# Editing a minibinder against DEHA2D00176p

The target is DEHA2D00176p, from the yeast family Debaryomycetaceae: MCFHIPEKKDYYGMFFNELVINEKIASSQFASNFPKLLVSGYWNGLADHPMHIFEYLGREIPEKKWDKKKVHTTIKSRLEELHSLGISHNDVRLENIHVSELGKISLIDFGLSDSSNNEKRKRLDFESLDFILEVHSSS

The starting design is a 71-residue minibinder: VKRLELDDPDPDSIRDAVKQIKEFIVENFGEEVVKRVVIEKLLDGDEEIAKEFIKALEEEGFRIIIFLPKN

Here is the predicted structure of the unmutated complex.
């Protein structure tokens, strides 16, 4: 069964949601552990060009030769920090884990996140992280 | 975070917006950050306007890395 792309209004909701979540993170004690949102902008009244400008935090983790234990430990800590703010990420997947040239591992993309303090969604964040490690474990 | 609402997406307004973005980044983070930014483009938008915006950013010295939407 194919994945369906959400309607256009859902993408604008994700844009504004990401702004709101990023501002909550930025006002917290954990701000330095997450991507810094520098500019949020959109064009009024026409096929809108909503966009965010972030600091560059590196590339998607390469398919091979990535340190699974370090990734798991780091992202688990990031999720614990988010969860303590009432935020669940809701989209934990390898494409949303980046590594910088200096080896800093970052969790990105809060478009589907929420701040409802929902314990089931927090648990699913951890389950999604564990699933990534199971699927991408090649011997 | 600088919030920017942009009216009339024509070449002049696009270039003015890019100058405002650059001024904000230089003033608050330093000129070197201009060369290390990521632009998250949402799935919808006028391609010609997006191309003009990217062109204006490059003309101002931005080093642009664009993440594609996830599959």
């Amino acid at each position: 069964m194919c994945f369906h792309i959400p309607e256009k209004k859902d993408y604008y909701g994700m844009f504004f949601n990401e702004l709101v979540i990023n501002e909550k993170i930025a006002s917290s004690q954990f701000a330095s552990n997450f991507p810094k949102l520098l500019v949020s902008g959109y064009w009024n009244g026409l096929a809108d060009h909503p966009m965010h400008i972030f600091e560059y935090l590196g590339r998607e983790i390469p398919e091979k030769k990535w340190d699974k234990k370090k990734v798991h430990t780091t992202i688990k800590s990031r999720l614990e920090e988010l969860h303590s703010l009432g935020i669940s990420h809701n989209d934990v997947r390898l494409e949303n884990i980046h590594v910088s040239e200096l080896g800093k591992i970052s969790l990105i993309d809060f478009g589907l996140s929420d701040s409802s303090n929902n314990e089931k969604r927090k648990r699913l964040d951890f389950e999604s992280l564990d699933f990534i490690l199971e699927v991408h474990s090649s011997s | 975070v600088k919030r920017l609402e942009l009216d009339d997406p024509d070449p002049d307004s696009i270039r003015d917006a890019v100058k405002q973005i650059k001024e904000f980044i230089v003033e608050n983070f330093g000129e070197e950050v201009v060369k290390r930014v990521v632009i998250e483009k949402l799935l919808d938008g006028d391609e010609e306007i997006a191309k003009e915006f990217i062109k204006a950013l490059e003309e101002e010295g931005f080093r642009i890395i664009i993440f594609l939407p996830k599959n």

The site centres on two target strands, Leu38 to Asn44 and His49 to Glu55, joined by a loop bearing Leu46 and Ala47. The strands offer backbone hydrogen bonding and hydrophobic side chains such as Trp43, Met51 and Phe54. Nearby on the target lie Phe15 and the acidic Glu18 and Asp109.

Every structure and binding outcome here comes from computation, not experiment. Each round edits the best design so far, called the parent, and only a predicted improvement replaces it.

## Round 1: Val38→Phe

This edit enlarges a side chain in the binder's second strand. The starting design cannot be placed reliably on the target, so Val38 has no assignable contacts. Relative to the parent, predicted binding is essentially unchanged. The variant's placement is also uncertain, leaving no contacts to interpret.

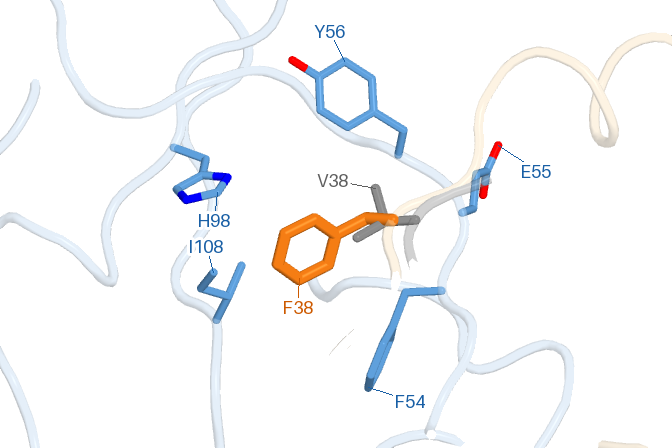
Val38→Phe near target Phe54, Glu55 and Tyr56, with the old side chain gray, the new one orange and target residues blue. The close-ups each come from a single predicted structure, whose polar contacts are dashed; some don't hold up in repeat predictions, and the text doesn't count them.

## Round 2: Pro9→Asn

Binder Pro9, whose contacts are likewise unknown, lies in the loop after the first strand. According to the model, replacing it with asparagine likely has little effect on binding. Asn9 rests against target Leu46, but this small polar side chain apparently gains little there.

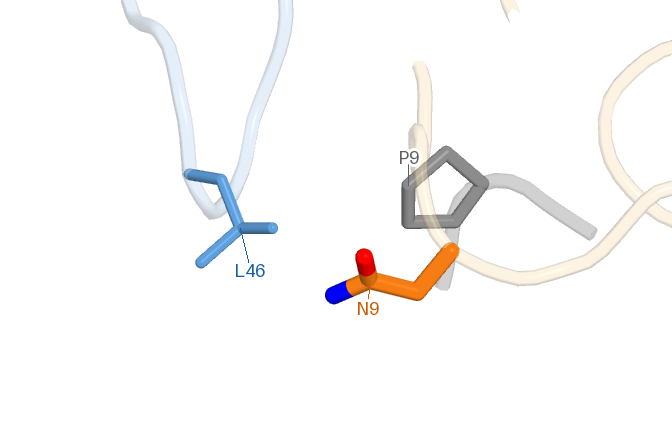
Pro9→Asn beside target Leu46, with the old binder laid onto the new pose.

## Round 3: Pro9→Leu

The same loop proline now becomes leucine. The predicted consequence is strengthened binding, and Leu9 is carried forward. It lies against target Trp43. Since asparagine also removes the proline ring without benefit, the gain probably reflects leucine's hydrophobic character more than a freer backbone.

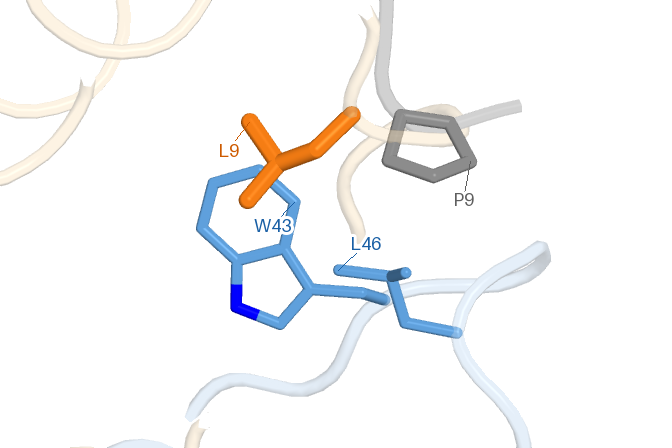
Pro9→Leu beside target Trp43 and Leu46.

## Round 4: Glu40→Lys and Phe53→Met

Binder Glu40, in the second strand, contacts target Phe15 and Phe54 and pairs with the backbone of His52, but sits close to the like-charged Glu18. Binder Phe53, in the third helix, touches target Trp43. Against the parent, computed binding improves, and both edits are kept.

Lys40 retains the old contacts and forms salt bridges with target Glu18 and Asp109, while Met53 touches Trp43 and Ala47. Elsewhere, binder Leu68 gains target Phe15, and the first strand loses some contacts with target Val39 and Tyr42. Turning repulsion into attraction is a plausible benefit, but the two edits' contributions cannot be separated.

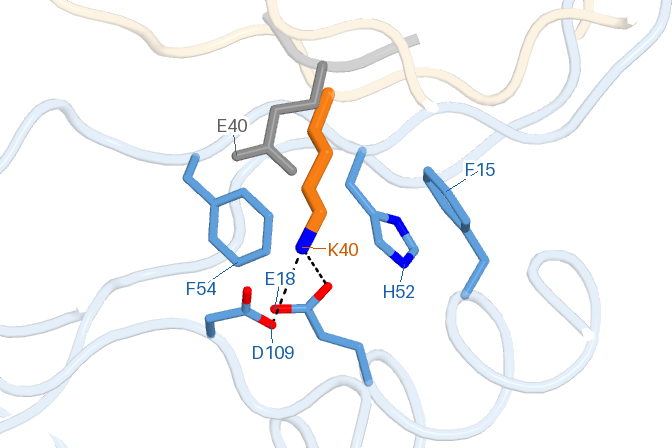
Glu40→Lys among target Phe15, Glu18, Phe54 and Asp109.

## Round 5: Asp7→Gly

Asp7, in the binder's first strand, only grazes target Asn44. The model suggests that glycine leaves binding much as it is, so Asp7 stays.

Gly7 makes a backbone hydrogen bond with Asn44. Nearby binder residues gain contacts, while Asp8 loses target Gly45 and binder Ile21 loses target Trp43 and Met51. The gains and losses may cancel.

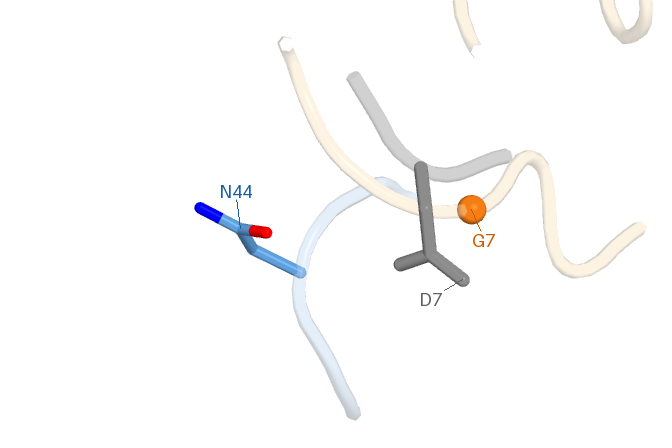
Asp7→Gly beside target Asn44.

## Round 6: Leu4→Phe

Binder Leu4 ties the first strand to target Ser40 and Tyr42 through backbone hydrogen bonds. The expected consequence of phenylalanine here is greatly weakened binding.

Those bonds survive, and Phe4 contacts target Val39, Ser40, Gly41, Trp43 and Met51, while binder Ile21 loses the last two. The ring may crowd the interface: a residue can touch more of the target yet fit less well.

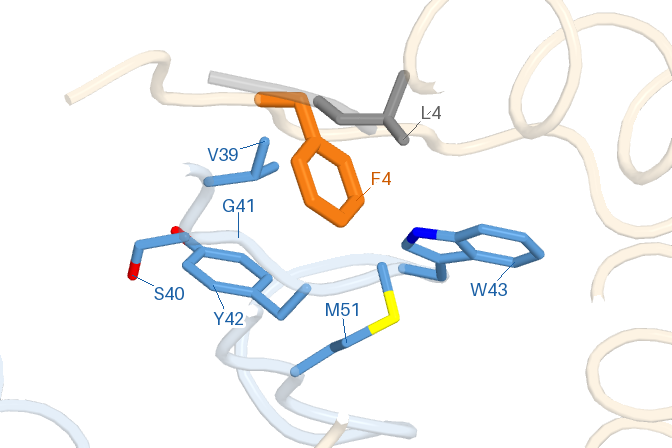
Leu4→Phe near target Val39, Ser40, Trp43 and Met51.

## Round 7: Leu6→Tyr and Lys41→Glu

Binder Leu6, in the first strand, pairs with the backbone of target Tyr42 and Asn44 and touches Trp43. Binder Lys41, in the second, lies against target Trp43, Ala47 and Met51 and hydrogen-bonds to the backbone of Ala47 and His49. With both edits, predicted binding deteriorates sharply.

Tyr6 keeps the strand pairing and the Trp43 contact, whereas Glu41 merely brushes target His49 and Pro50. Glutamate cannot replace lysine as a hydrogen-bond donor, a plausible cost, although the tyrosine may contribute too.

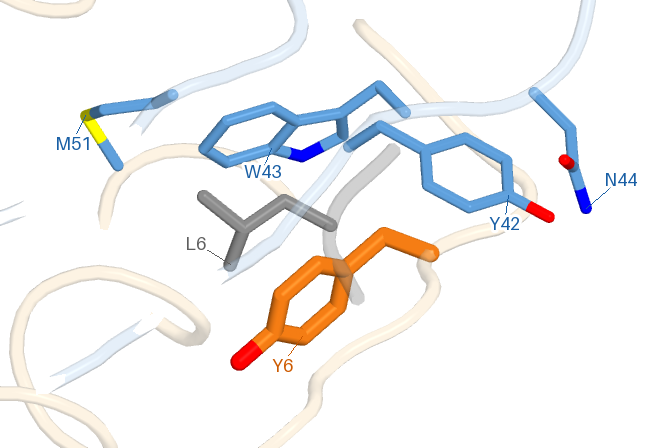
Leu6→Tyr near target Tyr42, Trp43, Asn44 and Met51.

## Round 8: Glu5→Ser and Lys41→Pro

Binder Glu5, in the first strand, has only glancing contact with target Tyr42 and Asn44, while Lys41 is anchored around target Trp43 and Ala47. By the model's account, the pair of edits likely diminishes binding severely.

The binder can no longer be placed with confidence. Proline lacks both lysine's reach and a backbone NH, so it may disrupt the second strand, but its effect is not isolated from the serine's.

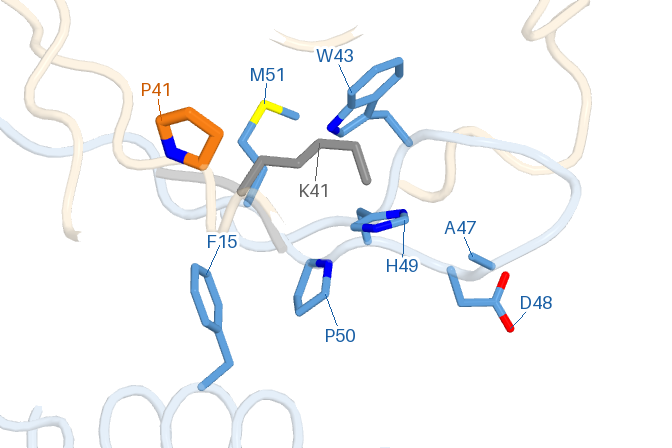
Lys41→Pro near target Trp43, Ala47, His49 and Met51.

## Round 9: Ile39→Thr

Ile39, in the binder's second strand, nestles against target Met51 and Ile53. The computed result of the edit is much weaker binding, with no reliable placement. Threonine is branched like isoleucine but smaller and polar, which probably suits this hydrophobic patch poorly.

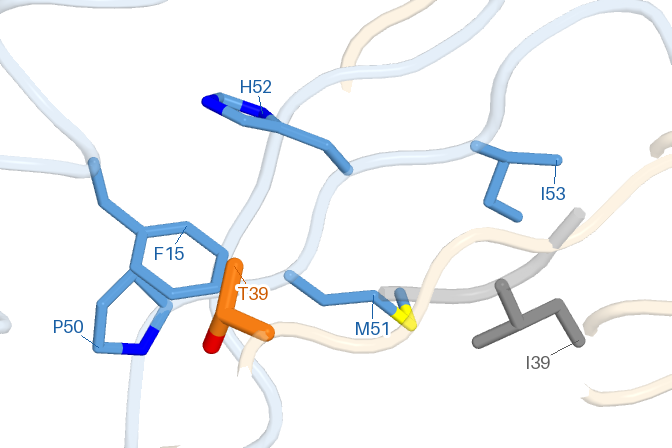
Ile39→Thr near target Met51 and Ile53, with the variant laid onto the parent's pose.

## Round 10: Lys40→Arg

Binder Lys40 bridges to target Glu18 and Asp109 while touching Phe15 and Phe54. Arginine conserves its charge. Relative to the parent, modelled binding deteriorates greatly.

Arg40 keeps both salt bridges but loses Phe15, and the binder shifts on the target. Positive charge alone seems insufficient, perhaps because the broad guanidinium group fits less well than lysine's slender tip.

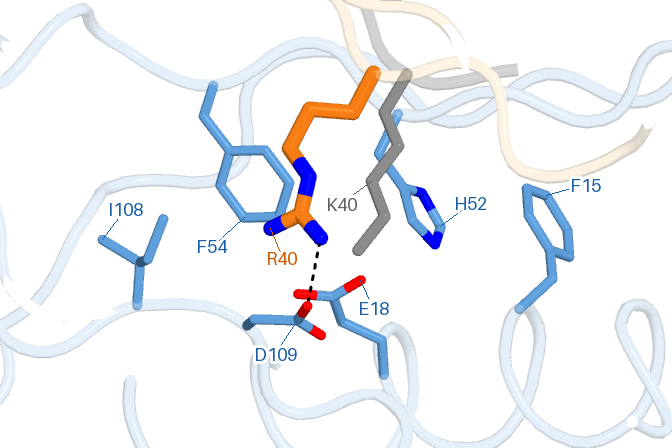
Lys40→Arg among target Phe15, Glu18, Phe54 and Asp109.

## Round 11: Leu4→Val

This edit shortens binder Leu4, the backbone partner of target Ser40 and Tyr42. The model indicates that it likely diminishes binding a great deal.

Val4 retains the pairing, and the scattered changes elsewhere offer no clear explanation. Taken with round 6, the result suggests that leucine's particular size and shape matter here.

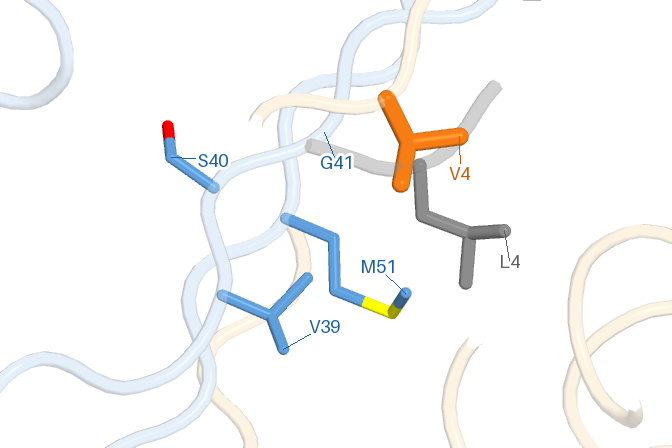
Leu4→Val near target Val39, Ser40, Gly41 and Met51.

## Round 12: Leu9→His

In the current parent, the binder's loop residue Leu9 only skims target Leu46. The predicted consequence of histidine is sharply weakened binding.

His9 skims Leu46 too, and the contacts do not explain so large a loss. A preference for a hydrophobic, non-proline residue would fit all the variants at this position.

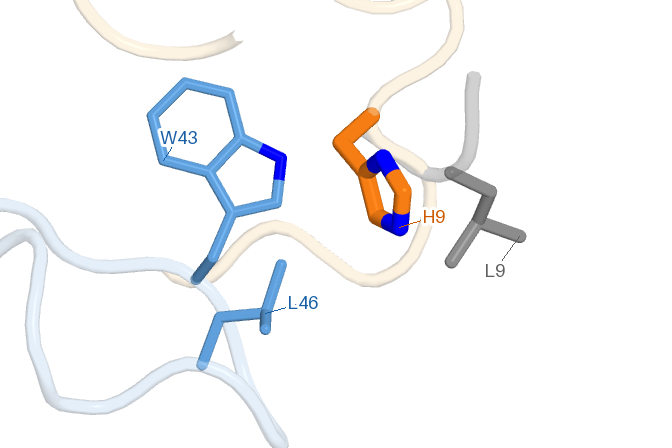
Leu9→His near target Trp43 and Leu46, with the old binder laid onto the new pose.

## Round 13: Ala17→Trp

Ala17, in the binder's first helix, sits against target Trp43. With tryptophan in its place, computed binding deteriorates. Trp17 still touches Trp43 but finds no new partner, so its bulk may be awkward where a methyl group suffices.

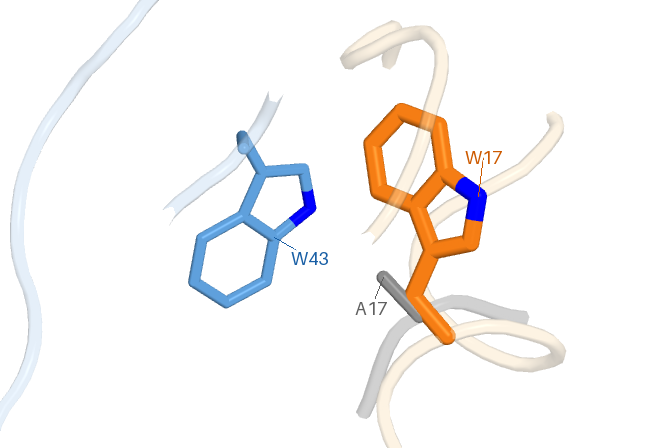
Ala17→Trp beside target Trp43.

## Round 14: Lys40→Asp

This edit shortens binder Lys40 and reverses the charge facing target Glu18 and Asp109. According to the model, it likely diminishes binding drastically.

Asp40 keeps the aromatic contacts and backbone pairing, but both salt bridges vanish and a negative charge again sits near Glu18. Binder Ile39 also loses target Met51. Electrostatics probably explains much of the loss.

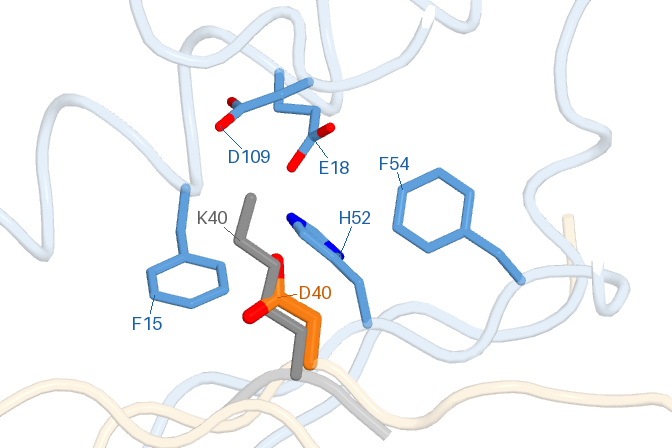
Lys40→Asp among target Phe15, Glu18, Phe54 and Asp109.

## Round 15: Phe24→Met

Phe24, in the binder's first helix, leans on target Val39. The expected result of methionine here is weakened binding. Met24 still reaches Val39, so the contacts leave the cause open; a flexible chain may cover it less well than a rigid ring.

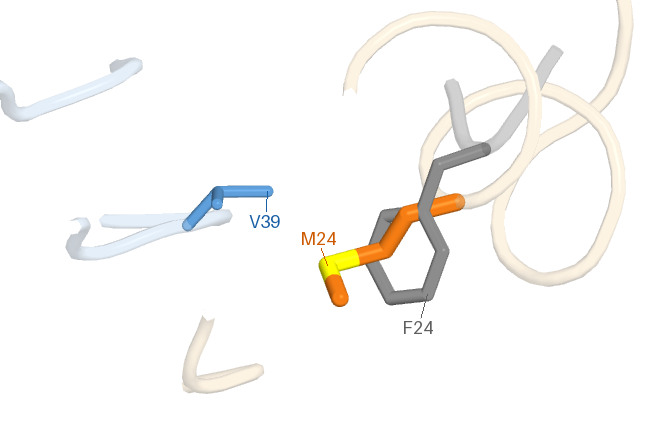
Phe24→Met beside target Val39.

## Round 16: Asp44→Ile

Binder Asp44, in the loop after the second strand, touches target His49. Relative to the parent, predicted binding improves, and Ile44 is carried forward.

The partner is still His49. Isoleucine may lie better against the histidine ring, and may avoid the cost of stripping water from a carboxylate.

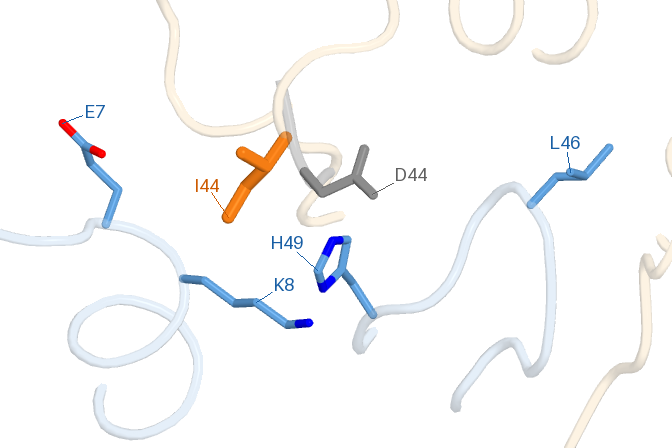
Asp44→Ile near target Glu7, Lys8, Leu46 and His49.

## Round 17: Val1→Pro and Arg36→Lys

The binder's N-terminal Val1 contacts target Leu19, Leu37, Val39 and Ser40, and its loop residue Arg36 pairs with the backbone of target Tyr56. The model suggests that the two edits greatly diminish binding.

Pro1 loses Ser40, while Lys36 keeps its hydrogen bond. Farther away, binder Leu43 and Ile49 lose target Ala47 and Leu46, respectively. These modest changes do not clearly account for the outcome, and neither edit can be singled out.

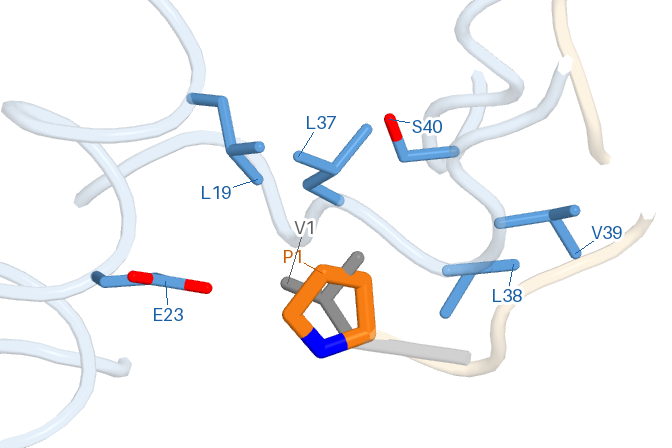
Val1→Pro near target Leu19, Leu37, Val39 and Ser40.

## The resulting design

The best design overall is: VKRLELDDLDPDSIRDAVKQIKEFIVENFGEEVVKRVVIKKLLIGDEEIAKEMIKALEEEGFRIIIFLPKN

It carries Pro9→Leu, Glu40→Lys, Asp44→Ile and Phe53→Met. Its predicted binding is far better than the starting design's, and its interface is modelled with confidence.

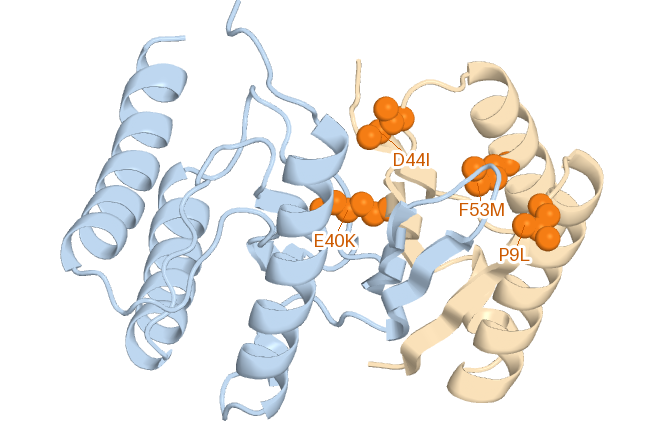
The whole final complex, with the target pale blue, the binder pale orange and the side chains that differ from the start as orange spheres.

## What this target wants

The predictions favor a binder that pairs with both target strands. Binder residues 2, 4, 6 and 8 hydrogen-bond along the target backbone from Leu38 to Leu46, and residues 36, 38, 40 and 42 along the stretch from Tyr56 back to Pro50. Binder Leu6, Ala17, Ile21, Lys41 and Met53 gather around target Trp43.

On this framework, the model prefers lysine at binder position 40, where it can touch aromatic rings and reach two acids, and retains lysine at 41, which bonds to the target backbone. It favors hydrophobic side chains of particular sizes elsewhere in the binder: leucine at 4 and 9, isoleucine at 39 and 44, a small alanine at 17 and phenylalanine at 24.

The predictions argue against an acid at 40, threonine at 39, histidine at 9 and added bulk at 4 or 17. Glutamate and proline at 41 are also suspect, though each appears only alongside another edit. Even conservative exchanges call for caution, since Lys40→Arg and Leu4→Val keep their main contacts yet are predicted to bind far more weakly.